Scientist: The target is an LLM class flavin-dependent oxidoreductase from Actinomycetes, possibly one domain of it.
Target sequence: MTPGTVLDAVRAYREAFRPSEVLSEPYVLVSADVVVAADDETARRLASPYGRWVLSIRSGHGAIPFPSPDEAAAHRWTDQERELVADRVSTQFAGVPEAVAEKLGALRRATDADELLITTITHRHADRVRSYELLARAWEKQDW
Starting nanobody, numbered straight along the chain: EVQLVESGGGLVQAGGSLRLSCVASGISVRVAILAWYRQPPGNERDWVATIGPKETDYADSVKGRFTVSRDNAKNTLYLQMNSLEPEDTATYYCWDKFPFIWGQGTLVTVSS

Backbone model:
Amino acid sequence: MTPGTVLDAVRAYREAFRPSEVLSEPYVLVSADVVVAADDETARRLASPYGRWVLSIRSGHGAIPFPSPDEAAAHRWTDQERELVADRVSTQFAGVPEAVAEKLGALRRATDADELLITTITHRHADRVRSYELLARAWEKQDW
Amino acid sequence: EVQLVESGGGLVQAGGSLRLSCVASGISVRVAILAWYRQPPGNERDWVATIGPKETDYADSVKGRFTVSRDNAKNTLYLQMNSLEPEDTATYYCWDKFPFIWGQGTLVTVSS
């Protein structure tokens, strides 16, 4: 889902919202797929299999294990395949901690979200853990 | 195989303009998510601009001065650089988000 599409969805939800006993005001949760690393090149490399992984899900044969960057790079992409995954790939954030935190802050401000749900997937578990650790430190330093 | 070949770099005076080209093969630029990065001498690569099927985005440092575009018929990505400053001196790289490919780079030198 692209940033503009997210904004449209949030707007529609808020316009249709009806208060109830459980929830008196709208509550907006926005998810973001991120990969954080100590340097940009590492982050982009760790994130690079995302399109291939999404392709496996949307091709109807079940999700493959998240590939290594080298395994993903071996796939020859058709235009049809690129179009099939472009929405997810274009909305993934990858980079150094400060840059990703800034983009997430911008997303929160643009959507006026109450909560951001951060998801990270990488080939190696250690890289996933490190990504969350780095993001958390940068997020804490942001002026929200 | 996907290949990206940059050209158009050179020496230019501050305030000047250059247009960089990135000719792609093995991929259609129409549906690709492509970017420009730059590496100043002795520094790491910095993101400059990204173009996808629906959106473009720019680093704050180049916003208003640089424009990324593409020509689907020539399968080429462009970076129009205006109002160049000495700090824009760098090797400029074209990059494909998947399958994660870099071009060879083209050097831009901006003299004061």
Every structure here is modelled, and each verdict on binding is judged from the modelled interface, not from a measurement.
Round 1 is F98Y, in the binder's third CDR loop (CDR3). What does Phe98 touch, and how does the swap fare?

Colleague: Phe98 packs on the target's Trp77, Arg82, Val85 and Val89, and its backbone hydrogen-bonds to Arg82. The swap is computed to be neutral, so the starting design remains the reference. Tyr98 keeps most of that packing, loses Val85, and adds a side-chain hydrogen bond to the backbone of Arg82. Probably the new polar contact and the lost nonpolar one roughly cancel.

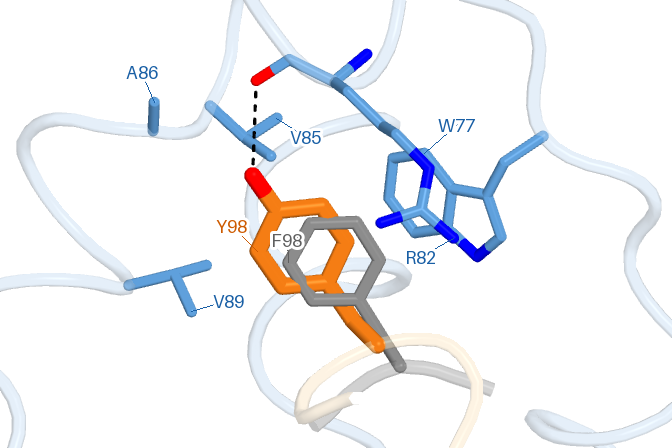
Close-up of F98Y, with the old side chain gray, the new one orange, and target residues Trp77, Arg82, Val85, Ala86 and Val89 blue. In every panel, a dashed line is a polar contact in that particular model; the text follows the consensus of the predictions, so the two can differ.

Scientist: Round 2 stays in CDR3 with F100I. What is Phe100 doing?

Colleague: It packs on Arg44, Arg45 and Ser48, all on a target helix. F100I is computed to be favorable, and it is carried forward as the new reference. Ile100 still packs on Arg44 and Ser48 but gives up Arg45. Fewer contacts don't explain a gain; perhaps the smaller side chain simply fits better.

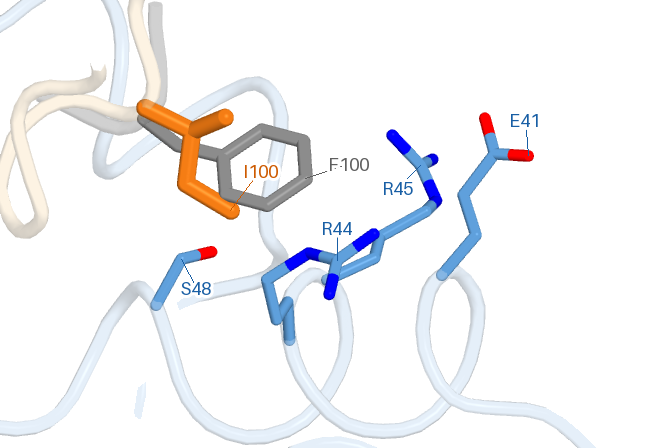
Close-up of F100I, with target residues Glu41, Arg44, Arg45 and Ser48.

Scientist: Round 3 is D96A, also in CDR3. What is at stake there?

Colleague: Asp96 forms a salt bridge with the target's Arg82. Removing it is computed to be strongly unfavorable, and the reference stands. Ala96 has no steady contact with the target. Nearby, Ile33 loses Ser90, Lys97 loses its hydrogen bond to the backbone of Val89, and Ile100 loses Arg44, while Phe98 gains Gly51. The likely reason is the loss of a negative charge facing an arginine.

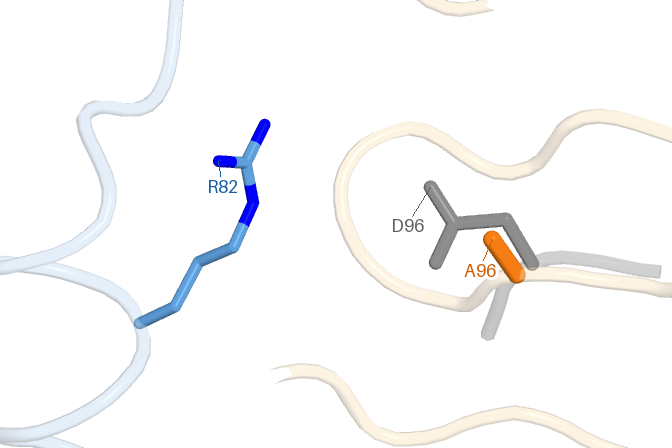
Close-up of D96A, with target residue Arg82.

Scientist: Round 4 moves to the first CDR loop (CDR1) with V31G. What does Val31 contribute?

Colleague: It packs on Asp79, Arg82 and Glu83, along one target helix. The swap is computed to be unfavorable, so it is dropped. Gly31 makes only a faint contact with Ala86. With no side chain, glycine probably leaves that surface uncovered.

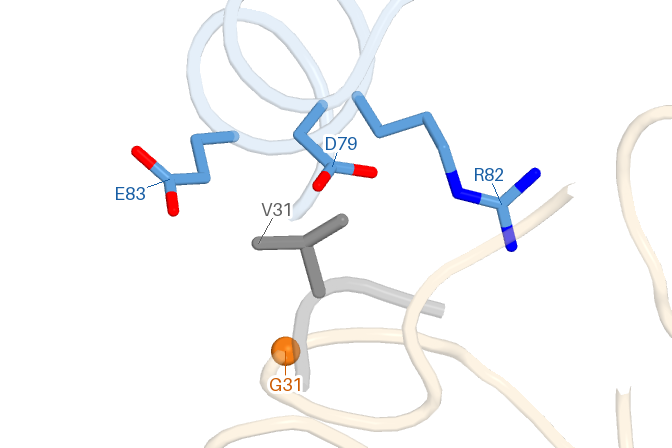
Close-up of V31G, with target residues Asp79, Arg82 and Glu83.

Scientist: Round 5 is P99E in CDR3, with F100I still in place. What does Pro99 touch?

Colleague: Very little: it only grazes Trp77 and Arg82. P99E is computed to be strongly favorable and becomes the reference. Glu99 forms salt bridges with Arg76 and Arg82, packs on Arg76, and hydrogen-bonds to the backbone of Trp77. The backbone of Phe98 now bonds to Trp77 instead of Arg82, and Ile100 trades Arg44 for Ala73. An acidic, polar side chain plausibly suits this arginine-rich patch better than proline does.

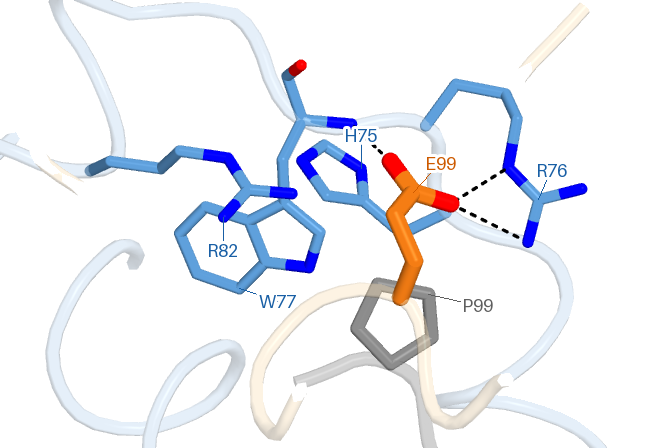
Close-up of P99E, with target residues His75, Arg76, Trp77 and Arg82.

Scientist: Round 6 swaps that same residue, E99L. Glu99 has the two arginines and the Trp77 backbone to lose. What happens?

Colleague: E99L is computed to be unfavorable, and Glu99 stays. Leu99 has only loose contact with His75, Trp77 and Arg82. The Phe98 backbone bond to Trp77 and the Ile100 packing on Ala73 also go, though Ile33 gains Ala86 and Lys97 bonds to the backbone of Gln92. A greasy side chain is probably a poor match for such a polar, charged spot.

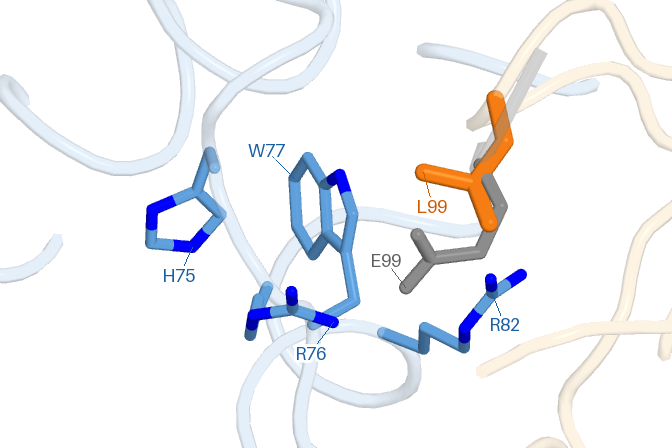
Close-up of E99L, with target residues His75, Arg76, Trp77 and Arg82.

Scientist: Round 7 is A32F in CDR1. Does Ala32 touch the target?

Colleague: Only lightly, at Arg82. The swap is computed to be unfavorable, and the reference is unchanged. Phe32 does pack on Arg82, and Ile27 and Ser28 pick up contacts around Thr78 and Asp79. But Glu99 loses its salt bridge with Arg82, and Trp47 loses its packing on Lys103. The likely problem is bulk: a large ring where alanine was small.

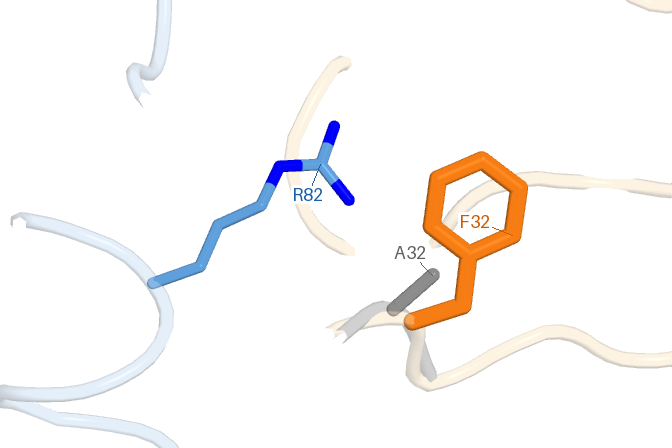
Close-up of A32F, with target residue Arg82.

Scientist: Round 8 is S28R, again in CDR1. What is Ser28's role?

Colleague: A slight one, brushing Asp79. S28R is computed to be neutral, so nothing is carried forward. Arg28 forms a salt bridge with Asp79, and the binder's Arg45 gains one with Glu41. At the same time, Glu44 and Asp46 of the binder come close to the target's Asp39 and Asp40. Those like charges may offset the new attractions.

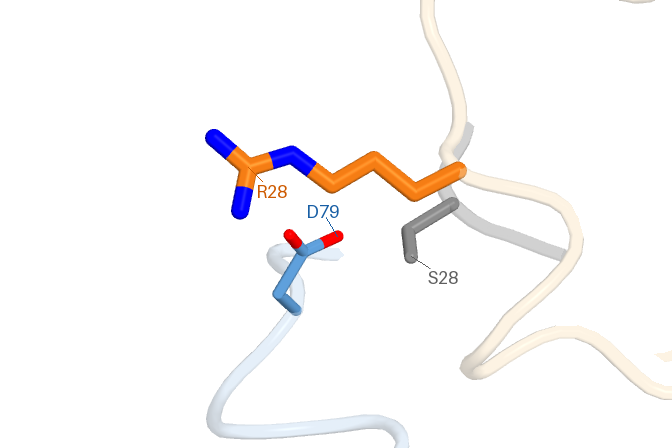
Close-up of S28R, with target residue Asp79.

Scientist: Round 9 returns to position 99 with E99S. Glu99 still holds Arg76, Arg82 and the Trp77 backbone in the reference. How does serine compare?

Colleague: E99S is computed to be neutral, and the reference keeps Glu99. Ser99 only skims Trp77 and Arg82, while the backbone of Ser28 gains a hydrogen bond to Asp79. The lost salt bridges would suggest a penalty, so the contacts don't explain this result. Perhaps a small polar residue is enough here.

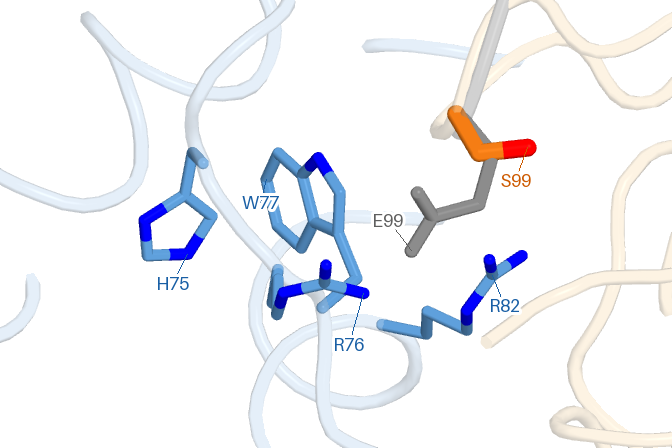
Close-up of E99S, with target residues His75, Arg76, Trp77 and Arg82.

Scientist: Round 10 is D96Y, putting an aromatic ring where Asp96 bridges to Arg82. What do the predictions say?

Colleague: D96Y is computed to be strongly unfavorable, and Asp96 remains. The model doesn't place the binder reliably, so there are no new contacts to interpret. Losing the negative charge opposite Arg82 is a plausible cause, as with alanine.

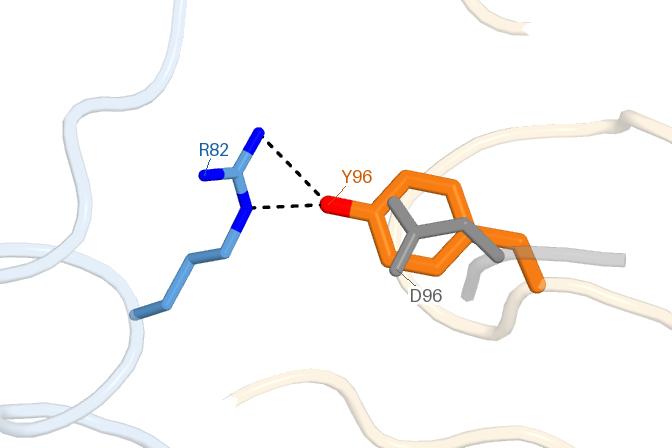
Close-up of D96Y, with target residue Arg82.

Scientist: Round 11 is K54R, in the second CDR loop (CDR2). Does Lys54 reach the target?

Colleague: Not steadily. The swap is computed to make no real difference, neither favorable nor unfavorable, so the reference stays. Arg54 comes only loosely near Thr5 and Asp87. Since the positive charge is kept and contact is sparse, little was probably at stake.

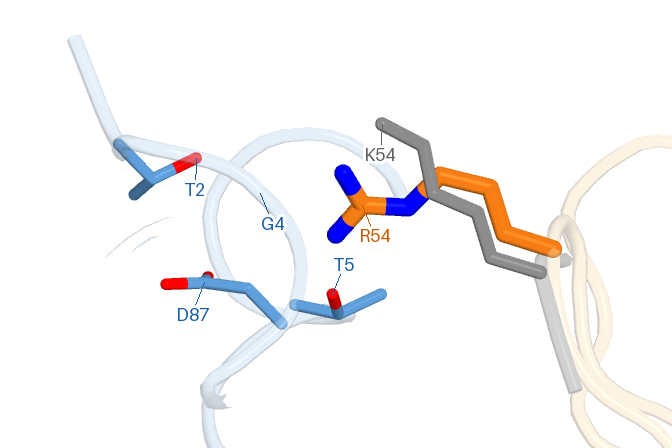
Close-up of K54R, with target residues Thr2, Gly4, Thr5 and Asp87.

Scientist: Round 12 is A32Y. Ala32 grazes Arg82, and this ring carries a hydroxyl. How does it do?

Colleague: It is computed to be strongly unfavorable, and alanine stays. Tyr32 packs on Arg82, as Phe32 did, so added contact doesn't rescue it. Size again looks like the likely fault.

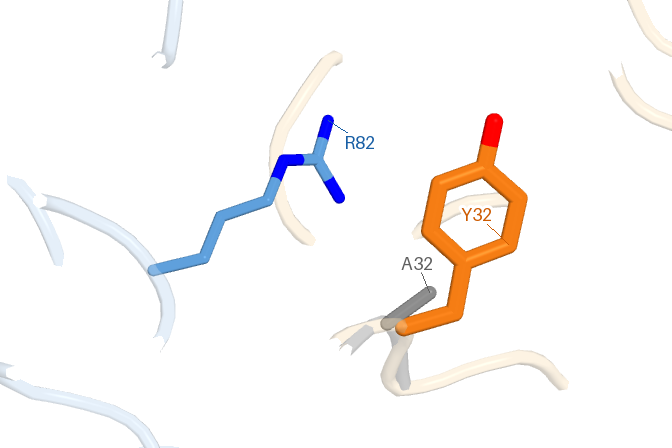
Close-up of A32Y, with target residue Arg82.

Scientist: Round 13 is S28W. Ser28 barely meets Asp79; what does a large aromatic do there?

Colleague: This swap, too, is computed to be strongly unfavorable, and it is set aside. Trp28 packs on Asp79 and bonds to it through its backbone, yet Glu99 loses its salt bridge with Arg82. A bulky, mostly nonpolar ring is probably a poor partner for an acidic residue.

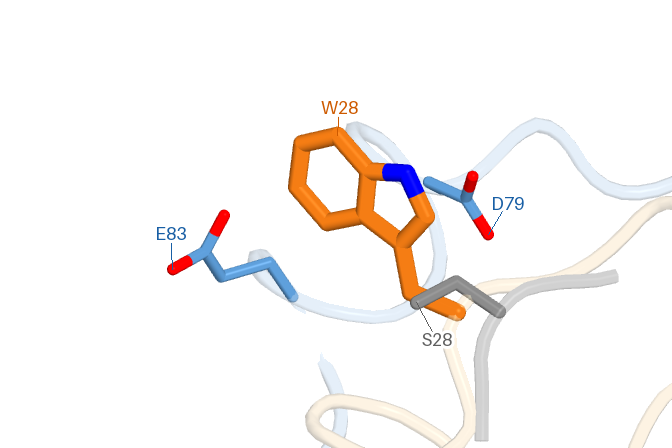
Close-up of S28W, with target residues Asp79 and Glu83.

Scientist: Round 14 is V31N. Val31 packs on Asp79, Arg82 and Glu83. Can a polar side chain stand in?

Colleague: V31N is computed to be unfavorable, so valine is kept. Asn31 finds no steady contact, and neighboring Arg30 loses its salt bridge with Glu83. As with glycine, the missing piece is probably valine's nonpolar packing.

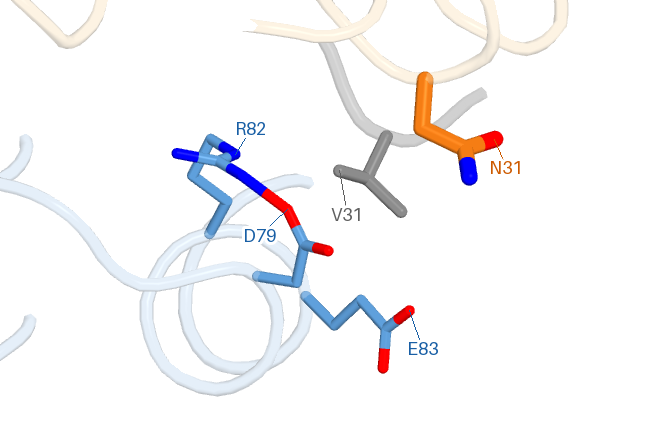
Close-up of V31N, with target residues Asp79, Arg82 and Glu83.

Scientist: Round 15 is F98M. In the reference, Phe98 packs on Trp77, Arg82, Val85 and Val89, with a backbone bond to Trp77. What changes?

Colleague: Almost nothing: F98M is computed to be neutral, and the reference holds. Met98 reproduces every one of those contacts. Both side chains are large and nonpolar, which likely makes them interchangeable here.

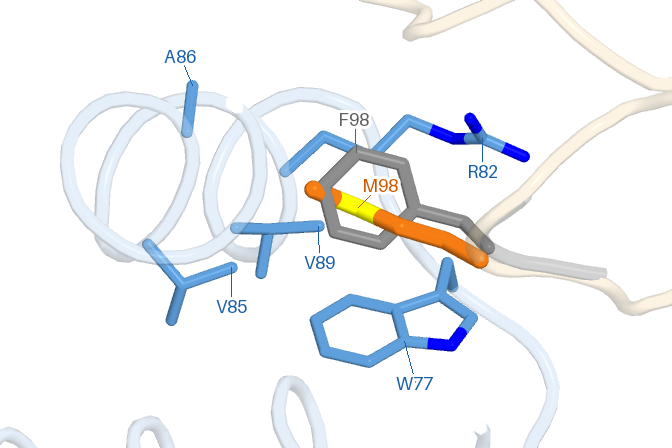
Close-up of F98M, with target residues Trp77, Arg82, Val85, Ala86 and Val89.

Scientist: Round 16 is W95Y, at the start of CDR3. What does Trp95 touch?

Colleague: It packs on Arg44. W95Y is computed to be favorable and becomes the new reference, alongside F100I and P99E. Tyr95 keeps the packing and adds a side-chain hydrogen bond to Arg44. Trp47 gains a backbone bond to Asp40. There are costs: Lys97 loses Val89, Glu55 loses Pro3, and Glu44 and Asp46 sit near the like-charged Asp39 and Asp40. The likely benefit is an aromatic ring that also offers arginine a polar group.

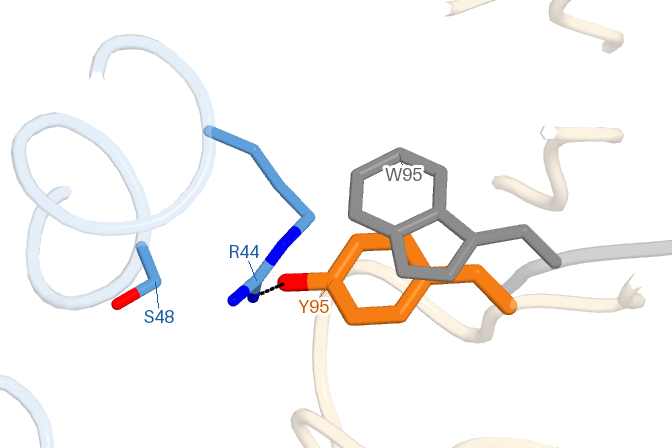
Close-up of W95Y, with target residues Arg44 and Ser48.

Scientist: Round 17 is F98L. Phe98 now packs on Ala86 as well as Trp77, Arg82, Val85 and Val89. How does leucine fare?

Colleague: F98L is computed to be neutral, so Phe98 stays. Leu98 loses only Ala86 and keeps the backbone bond to Trp77, while Glu55 regains Pro3. Another sizeable nonpolar side chain probably fills much the same space.

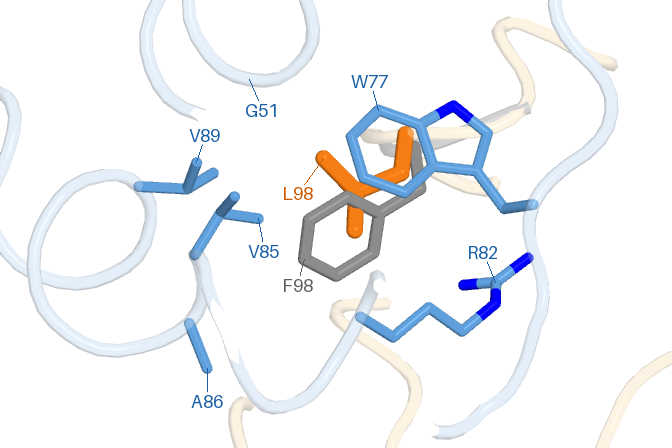
Close-up of F98L, with target residues Gly51, Trp77, Arg82, Val85, Ala86 and Val89.

Scientist: Round 18 is E99Y. Glu99 bridges to Arg76 and Arg82, packs on Arg76 and Trp77, and bonds to the Trp77 backbone. What does tyrosine do?

Colleague: E99Y is computed to be strongly unfavorable, and the reference is kept. Tyr99 retains the packing and the Trp77 backbone bond and adds packing on Arg82, but both salt bridges are gone. Trp47 also loses Asp40, although Arg30 gains Asp79 and Lys97 recovers Val89. Serine gave up those bridges without a penalty, so tyrosine's bulk is the likelier culprit.

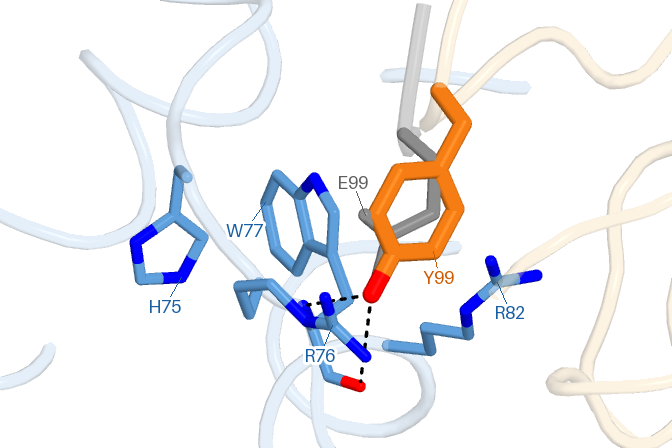
Close-up of E99Y, with target residues His75, Arg76, Trp77 and Arg82.

Scientist: Which design stands as the best?

Colleague: The one carrying F100I + P99E + W95Y, computed to be strongly favorable against the starting design.
Final nanobody: EVQLVESGGGLVQAGGSLRLSCVASGISVRVAILAWYRQPPGNERDWVATIGPKETDYADSVKGRFTVSRDNAKNTLYLQMNSLEPEDTATYYCYDKFEIIWGQGTLVTVSS

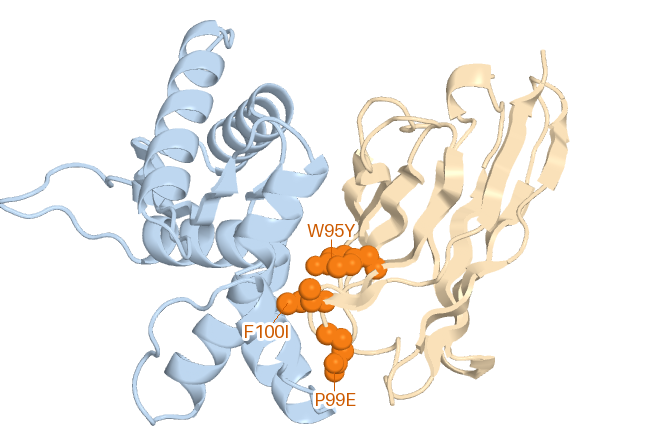
The whole final complex, with the target pale blue, the binder pale orange, and the side chains that differ from the start shown as orange spheres.

Scientist: What does this target want from a binder?

Colleague: The predictions favor a CDR3 matched to arginines. Position 96 calls for aspartate facing Arg82; both alanine and tyrosine fare badly. Position 99, near Arg76 and Arg82, takes glutamate or serine, so its salt bridges may not be essential, but proline, leucine and tyrosine are disfavored. At 95, tyrosine is preferred to tryptophan beside Arg44, and at 100 isoleucine is preferred to phenylalanine, though each rests on a single comparison.

Position 98 needs a sizeable nonpolar or aromatic side chain over Trp77, Arg82 and Val89; phenylalanine, tyrosine, methionine and leucine all serve. In CDR1, valine at 31 covers Asp79, Arg82 and Glu83 better than glycine or asparagine, and position 32 should stay small. Position 28 tolerates arginine but not tryptophan, and 54 seems to matter little between lysine and arginine.

What to avoid is large rings at 28, 32, 96 and 99, and losing the acid at 96. Extra contacts alone are a weak guide: several swaps gain packing and are still predicted to bind less well.